Designing a nanobody against an Aerococcus single-stranded DNA-binding protein

This site on the Aerococcus single-stranded DNA-binding protein mixes oily side chains with charges, amides and an exposed strand edge. A binder has to cover the oily groups while giving the polar ones partners to replace the water they lose. Every structure and outcome here is a computed prediction, and none is a laboratory measurement.

The target sequence: MNQVQLIGRIVRDVTLQTVGQDQKKIVRNAIAVNNYRHHDKNANFIPIIAWNQRAQLMADYLQKGDEVGIVGHLHSYHYENQQGQTVHALEVVISELTFLRKKQNQSLTFDDLVGNPDEKIAQ

The starting nanobody: QVQLQESGGGLVQAGGSLRLSCAASGRNVKILAMGWYRQAPGKERELVATISDKGITDYADSVRGRFTIARDNAKNTVYLQMNSLNPEDTAVYYCNADALDRRSGRVAEYWGQGTQVTVSS

Numbering runs sequentially along each chain, without antibody conventions. Each mutant is made from, and compared with, the best design so far, called the incumbent.

1. Is leucine in place of both Thr50 and Gly105 predicted to improve on the incumbent? No, it is a step backward. Thr50 in CDR2 only grazes target Lys25, while Gly105 in CDR3 forms a backbone hydrogen bond with target Phe99. The mutant has no reliable pose, so neither substitution can be singled out.

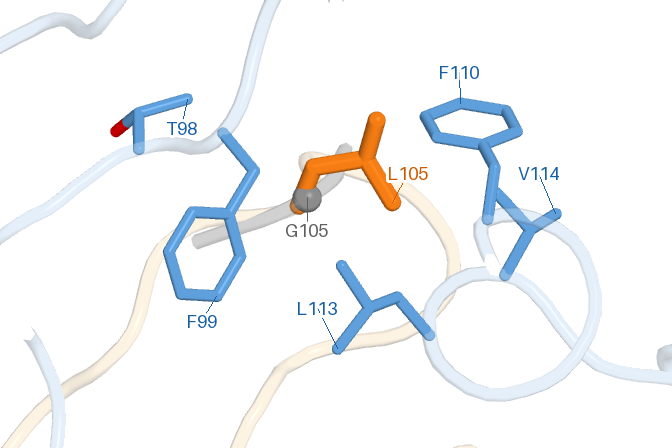
Leucine replacing Gly105 near target Phe99 and Phe110, with the old side chain gray, the new one orange and target residues blue. Throughout, dashed lines are the polar contacts of just the one model drawn; the text counts only contacts that most of the models share.

2. What is the expected effect on binding of arginine in place of Ala108? Very little. Neither residue at this CDR3 position holds a steady contact, so the added charge has no evident partner. Binder Leu100 loses its packing on target Val114, and the incumbent stays.

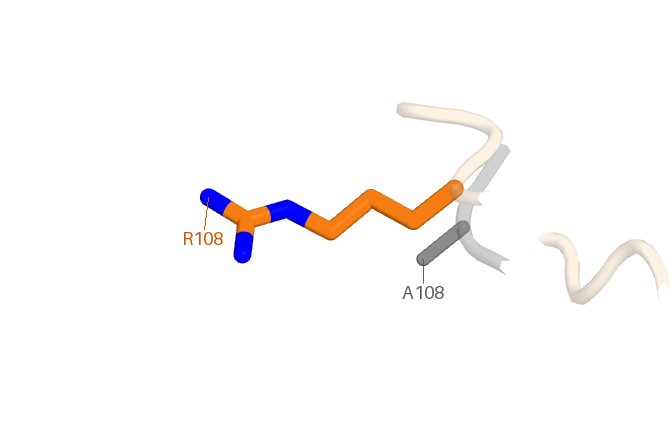
Arginine replacing Ala108, with no target residue close enough to draw.

3. With asparagine in place of Asp58, would the modelled grip loosen? No, it stays about the same. This CDR2 residue gives up its salt bridge to target Lys25 but still packs against it, suggesting that the charge is dispensable. The pose shifts, binder Leu100 leaves target Val114, and the substitution is not kept.

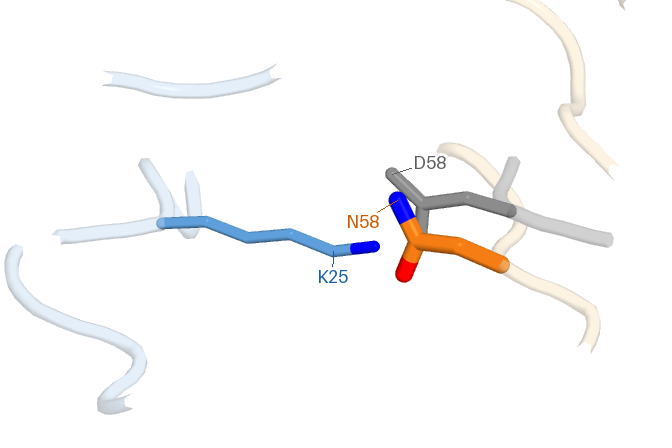
Asparagine replacing Asp58 beside target Lys25.

4. With threonine in place of Ser52 and leucine in place of Gly105, would predicted binding strengthen? No, it weakens, and no trustworthy pose emerges. Ser52 in CDR2 lies just within reach of target Asp60. A branched residue might crowd that spot, but its effect cannot be separated from that of Leu105.

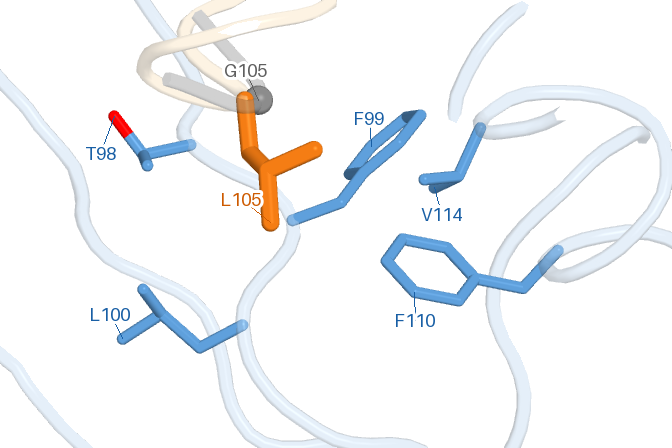
Leucine replacing Gly105 near target Thr98, Phe99 and Phe110.

5. Would phenylalanine in place of Leu32, with leucine in place of Gly105, be expected to beat the incumbent? Most likely, yes, and both are carried forward. In CDR1, Leu32 packs on target Tyr61, whereas the larger ring also reaches Leu57. Leu105 keeps the backbone bond and packs on target Phe99, Leu108, Thr109 and Phe110. Burying more oily surface plausibly outweighs the costs of a shifted pose, which include binder Asp53 nearing the like charge of target Asp60. The earlier setbacks with Leu105 evidently depended on its companions.

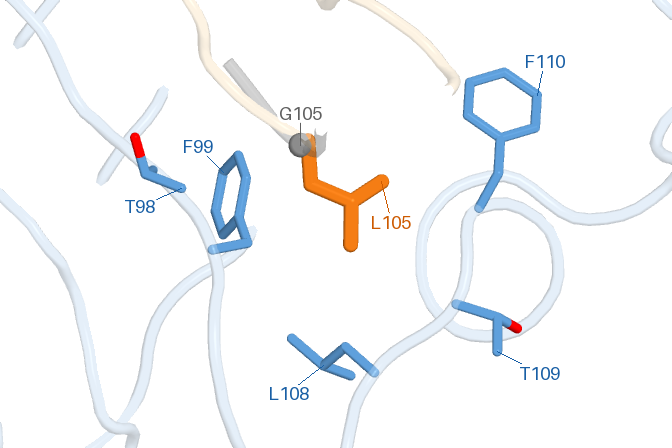
Leucine replacing Gly105 among target Phe99, Leu108, Thr109 and Phe110.

6. Is tryptophan in place of Asp98, with lysine in place of Arg106, a predicted improvement? No, a step backward. These CDR3 positions form salt bridges with target Arg54 and Glu96, respectively. Tryptophan packs on target Gln53, Arg54 and Leu57 but offers no negative charge, and lysine hardly reaches Glu96. The pose moves, and binder Tyr37 loses its hydrogen bond to Gln53. The lost polar pairings are a likely cause.

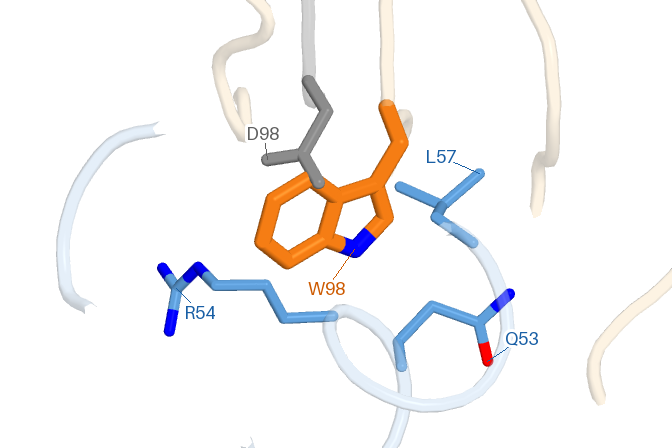
Tryptophan replacing Asp98 near target Gln53, Arg54 and Leu57.

7. How is binding expected to respond to glycine in place of both Ala33 and Leu105? It is comparable, so the incumbent stays. Position 33 in CDR1 stops packing on target Gln53, and position 105 retains only its backbone bond. Possibly in compensation, binder Tyr37 packs on Gln53 and binder Asp98 bonds to the backbone of target Arg54. Leu105 is therefore not indispensable in this combination.

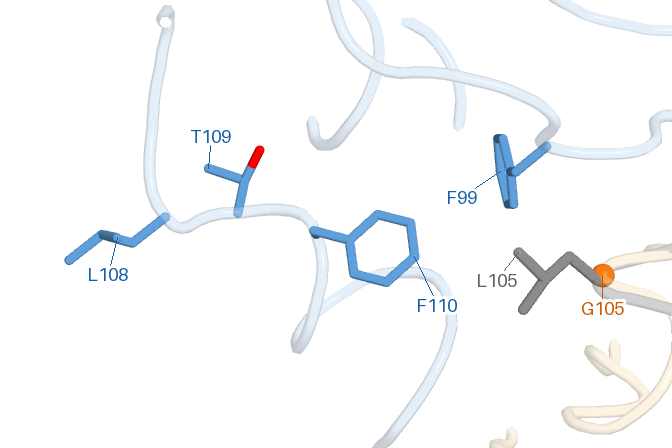
Glycine replacing Leu105 near target Phe99, Leu108 and Phe110.

8. Would proline in place of Val29 and aspartate in place of Arg106 loosen the predicted grip? Yes, greatly, leaving no dependable pose. Val29 only brushes target Ile121, but proline could distort CDR1. Aspartate would put a negative charge where arginine pairs with target Glu96. Either could be responsible.

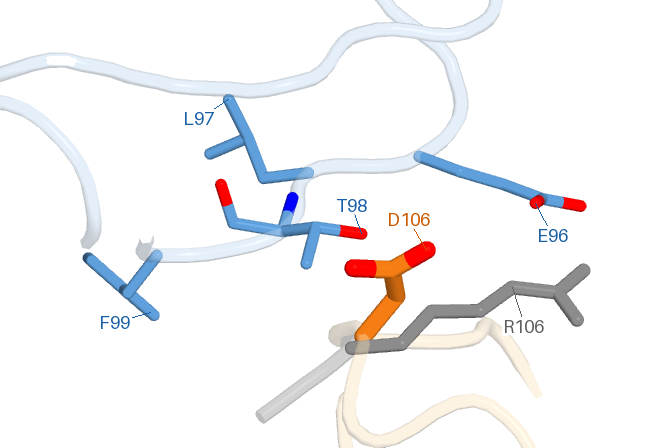
Aspartate replacing Arg106, laid onto the incumbent's pose near target Glu96, Leu97 and Thr98.

9. Does phenylalanine in place of Tyr59 strengthen computed binding? No, it stays about level, and the substitution is dropped. This CDR2 tyrosine has no lasting target contact and phenylalanine merely skims target Asp22, so the hydroxyl seems to matter little.

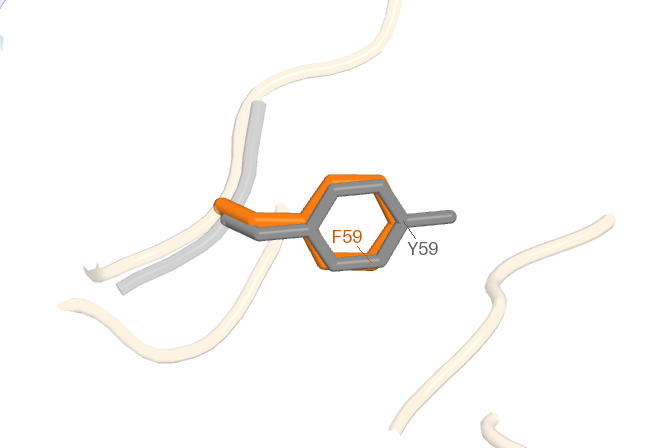
Phenylalanine replacing Tyr59, with no target residue close enough to draw.

10. Would isoleucine in place of Leu105, with glutamate in place of Ala108, be predicted to beat the incumbent? No, it falls far short, with no credible pose. Isoleucine branches nearer the backbone and may fit poorly against target Phe99 and Phe110. Ala108 has no steady contact, but glutamate adds a charge that could also be to blame.

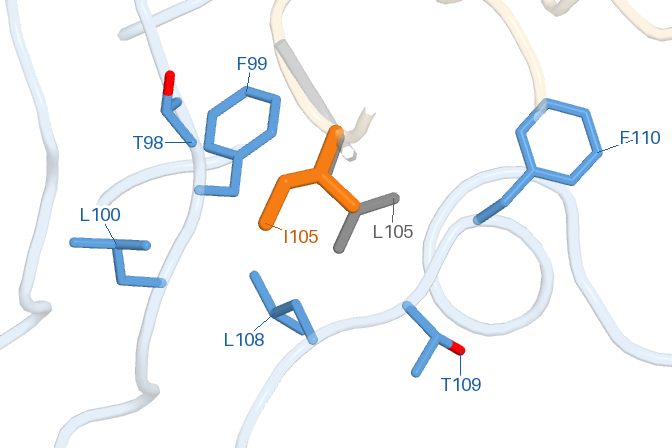
Isoleucine replacing Leu105 near target Phe99, Thr109 and Phe110.

11. Is asparagine in place of Asp58 a predicted improvement on the present incumbent? No, they are roughly equal, and aspartate stays. Here Asp58 packs on target Lys25 without a salt bridge. Asparagine keeps that packing and adds a hydrogen bond to the backbone of target Gln23, while binder Asp61 engages target Gln21, yet these additions bring no clear gain.

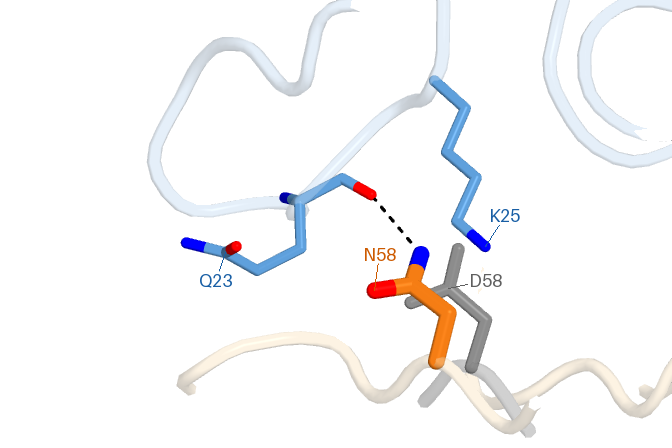
Asparagine replacing Asp58 beside target Gln23 and Lys25.

12. What binding is expected with serine in place of Asp58? Much the same, and it is not adopted. The shorter side chain makes only glancing contact with target Gln23 and Lys25, while binder Asp61 bonds to and packs on Gln23. Position 58 appears tolerant of small polar residues.

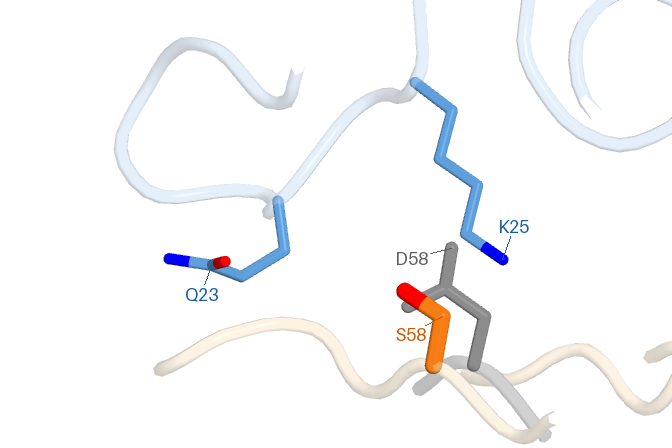
Serine replacing Asp58 beside target Gln23 and Lys25.

13. Would phenylalanine in place of Arg102 cost the binder its modelled grip? Yes, the grip loosens sharply, and the pose becomes uncertain. This CDR3 arginine packs on target Phe110, which might seem to invite a ring. However, target Asp118 and Glu119 are nearby, and a flexible, positive side chain may suit that setting better.

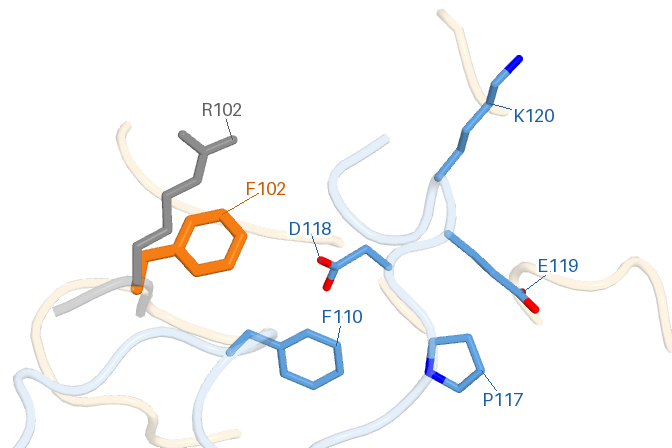
Phenylalanine replacing Arg102 near target Phe110, Asp118 and Glu119.

14. Would arginine in place of Ser104 make predicted binding stronger? No, it weakens instead. Both residues at this CDR3 position scarcely meet target Thr98, so the contacts do not explain the loss.

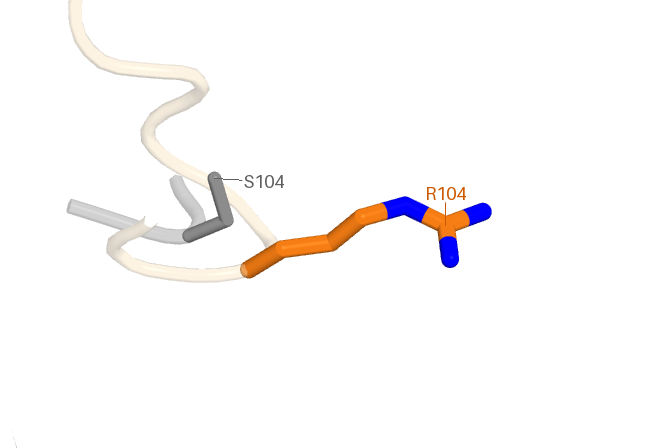
Arginine replacing Ser104, with no target residue close enough to draw.

15. Would asparagine in place of Ser52, with isoleucine in place of Leu100, be expected to outdo the incumbent? No, it lands far behind, without a convincing pose. Ser52 lightly touches target Gln56 and Asp60, and Leu100 in CDR3 nestles against target Phe99, Phe110 and Leu113. Extra bulk at the first position or altered branching at the second could spoil the fit.

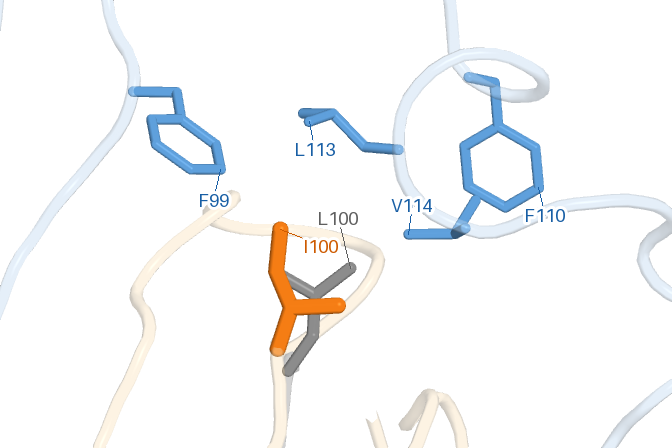
Isoleucine replacing binder Leu100 near target Phe99, Phe110, Leu113 and Val114.

16. Is arginine in place of Lys30 predicted to be an improvement? Yes, and this mutant becomes the incumbent. The CDR1 lysine packs on target Phe110 and Val114, whereas arginine hydrogen-bonds to target Tyr61 and the backbone of Val114. The charge is unchanged, so the reach and multiple donors of the guanidinium group probably help. Binder Leu100 also trades target Leu113 for Val114, and binder Arg102 picks up target Pro117.

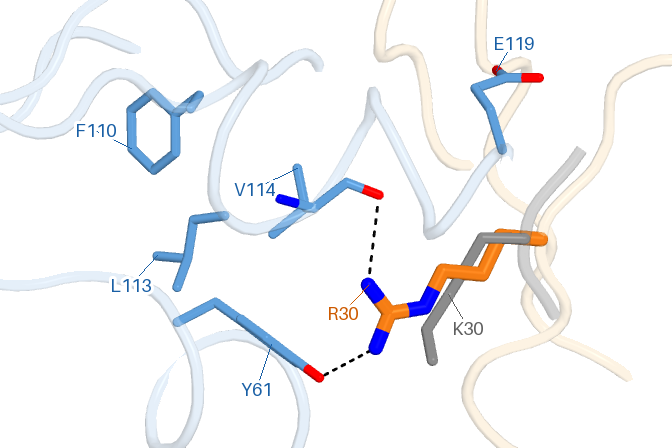
Arginine replacing Lys30 near target Tyr61, Phe110 and Val114.

17. What is the expected binding with glycine in place of Ala33 and asparagine in place of Asp58? Likely improved, and both are kept. Glycine largely withdraws from target Gln53, perhaps making room for binder Tyr37, which gains a hydrogen bond to target Asn52. Asn58 still packs on target Lys25 and adds a bond to the Gln23 backbone, though binder Arg102 leaves target Pro117. Neither substitution is tested alone on this incumbent, so the credit belongs to the pair.

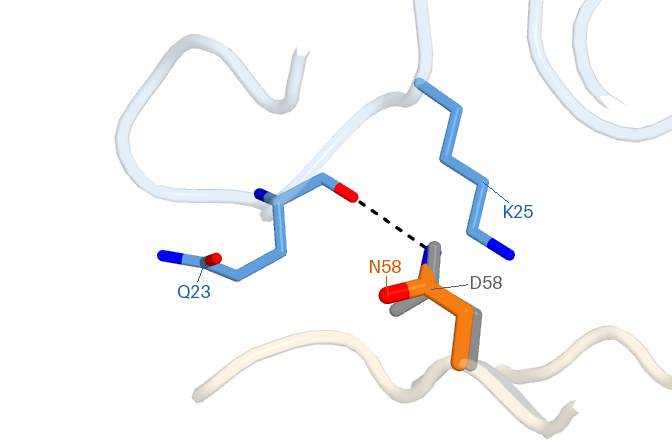
Asparagine replacing Asp58 beside target Gln23 and Lys25.

The best design overall carries Arg30, Phe32, Gly33, Asn58 and Leu105. It has a confidently modelled interface and is predicted to bind far better than the starting nanobody.

Its sequence: QVQLQESGGGLVQAGGSLRLSCAASGRNVRIFGMGWYRQAPGKERELVATISDKGITNYADSVRGRFTIARDNAKNTVYLQMNSLNPEDTAVYYCNADALDRRSLRVAEYWGQGTQVTVSS

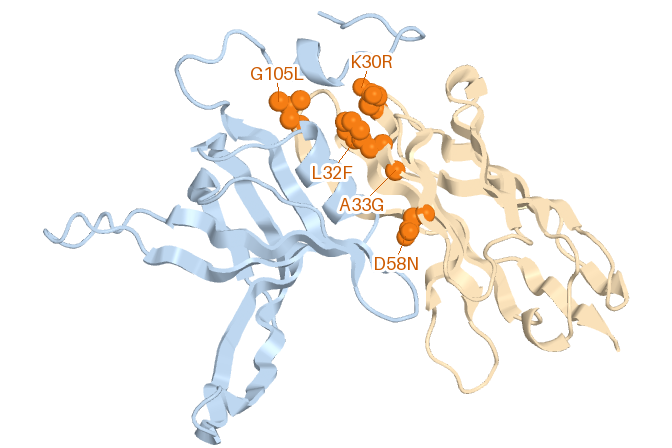
The final complex, with the target pale blue, the binder pale orange and side chains that differ from the start as orange spheres.

The predictions favor a binder that covers the target's oily patches: Phe32 on target Leu57 and Tyr61, and Leu100, Leu105 and Val107 around target Phe99. Binder positions 105 and 107 also pair backbones with target Phe99 and Leu97. Arginine is preferred to lysine at binder position 30, although the final model shows it only packing on target Val114.

Around this core, the favored design keeps complementary charges, with Asp98 facing target Arg54 and Arg106 facing target Glu96. Binder Tyr37 and Asn96 supply hydrogen bonds to target Gln53, and glycine at 33 does well alongside asparagine at 58.

The predictions argue against phenylalanine at binder position 102 and arginine at 104. On the weaker evidence of paired substitutions, they also discourage breaking those two salt bridges, enlarging Thr50 or Ser52, placing proline at 29 or glutamate at 108, and exchanging the leucine at 100 or 105 for isoleucine.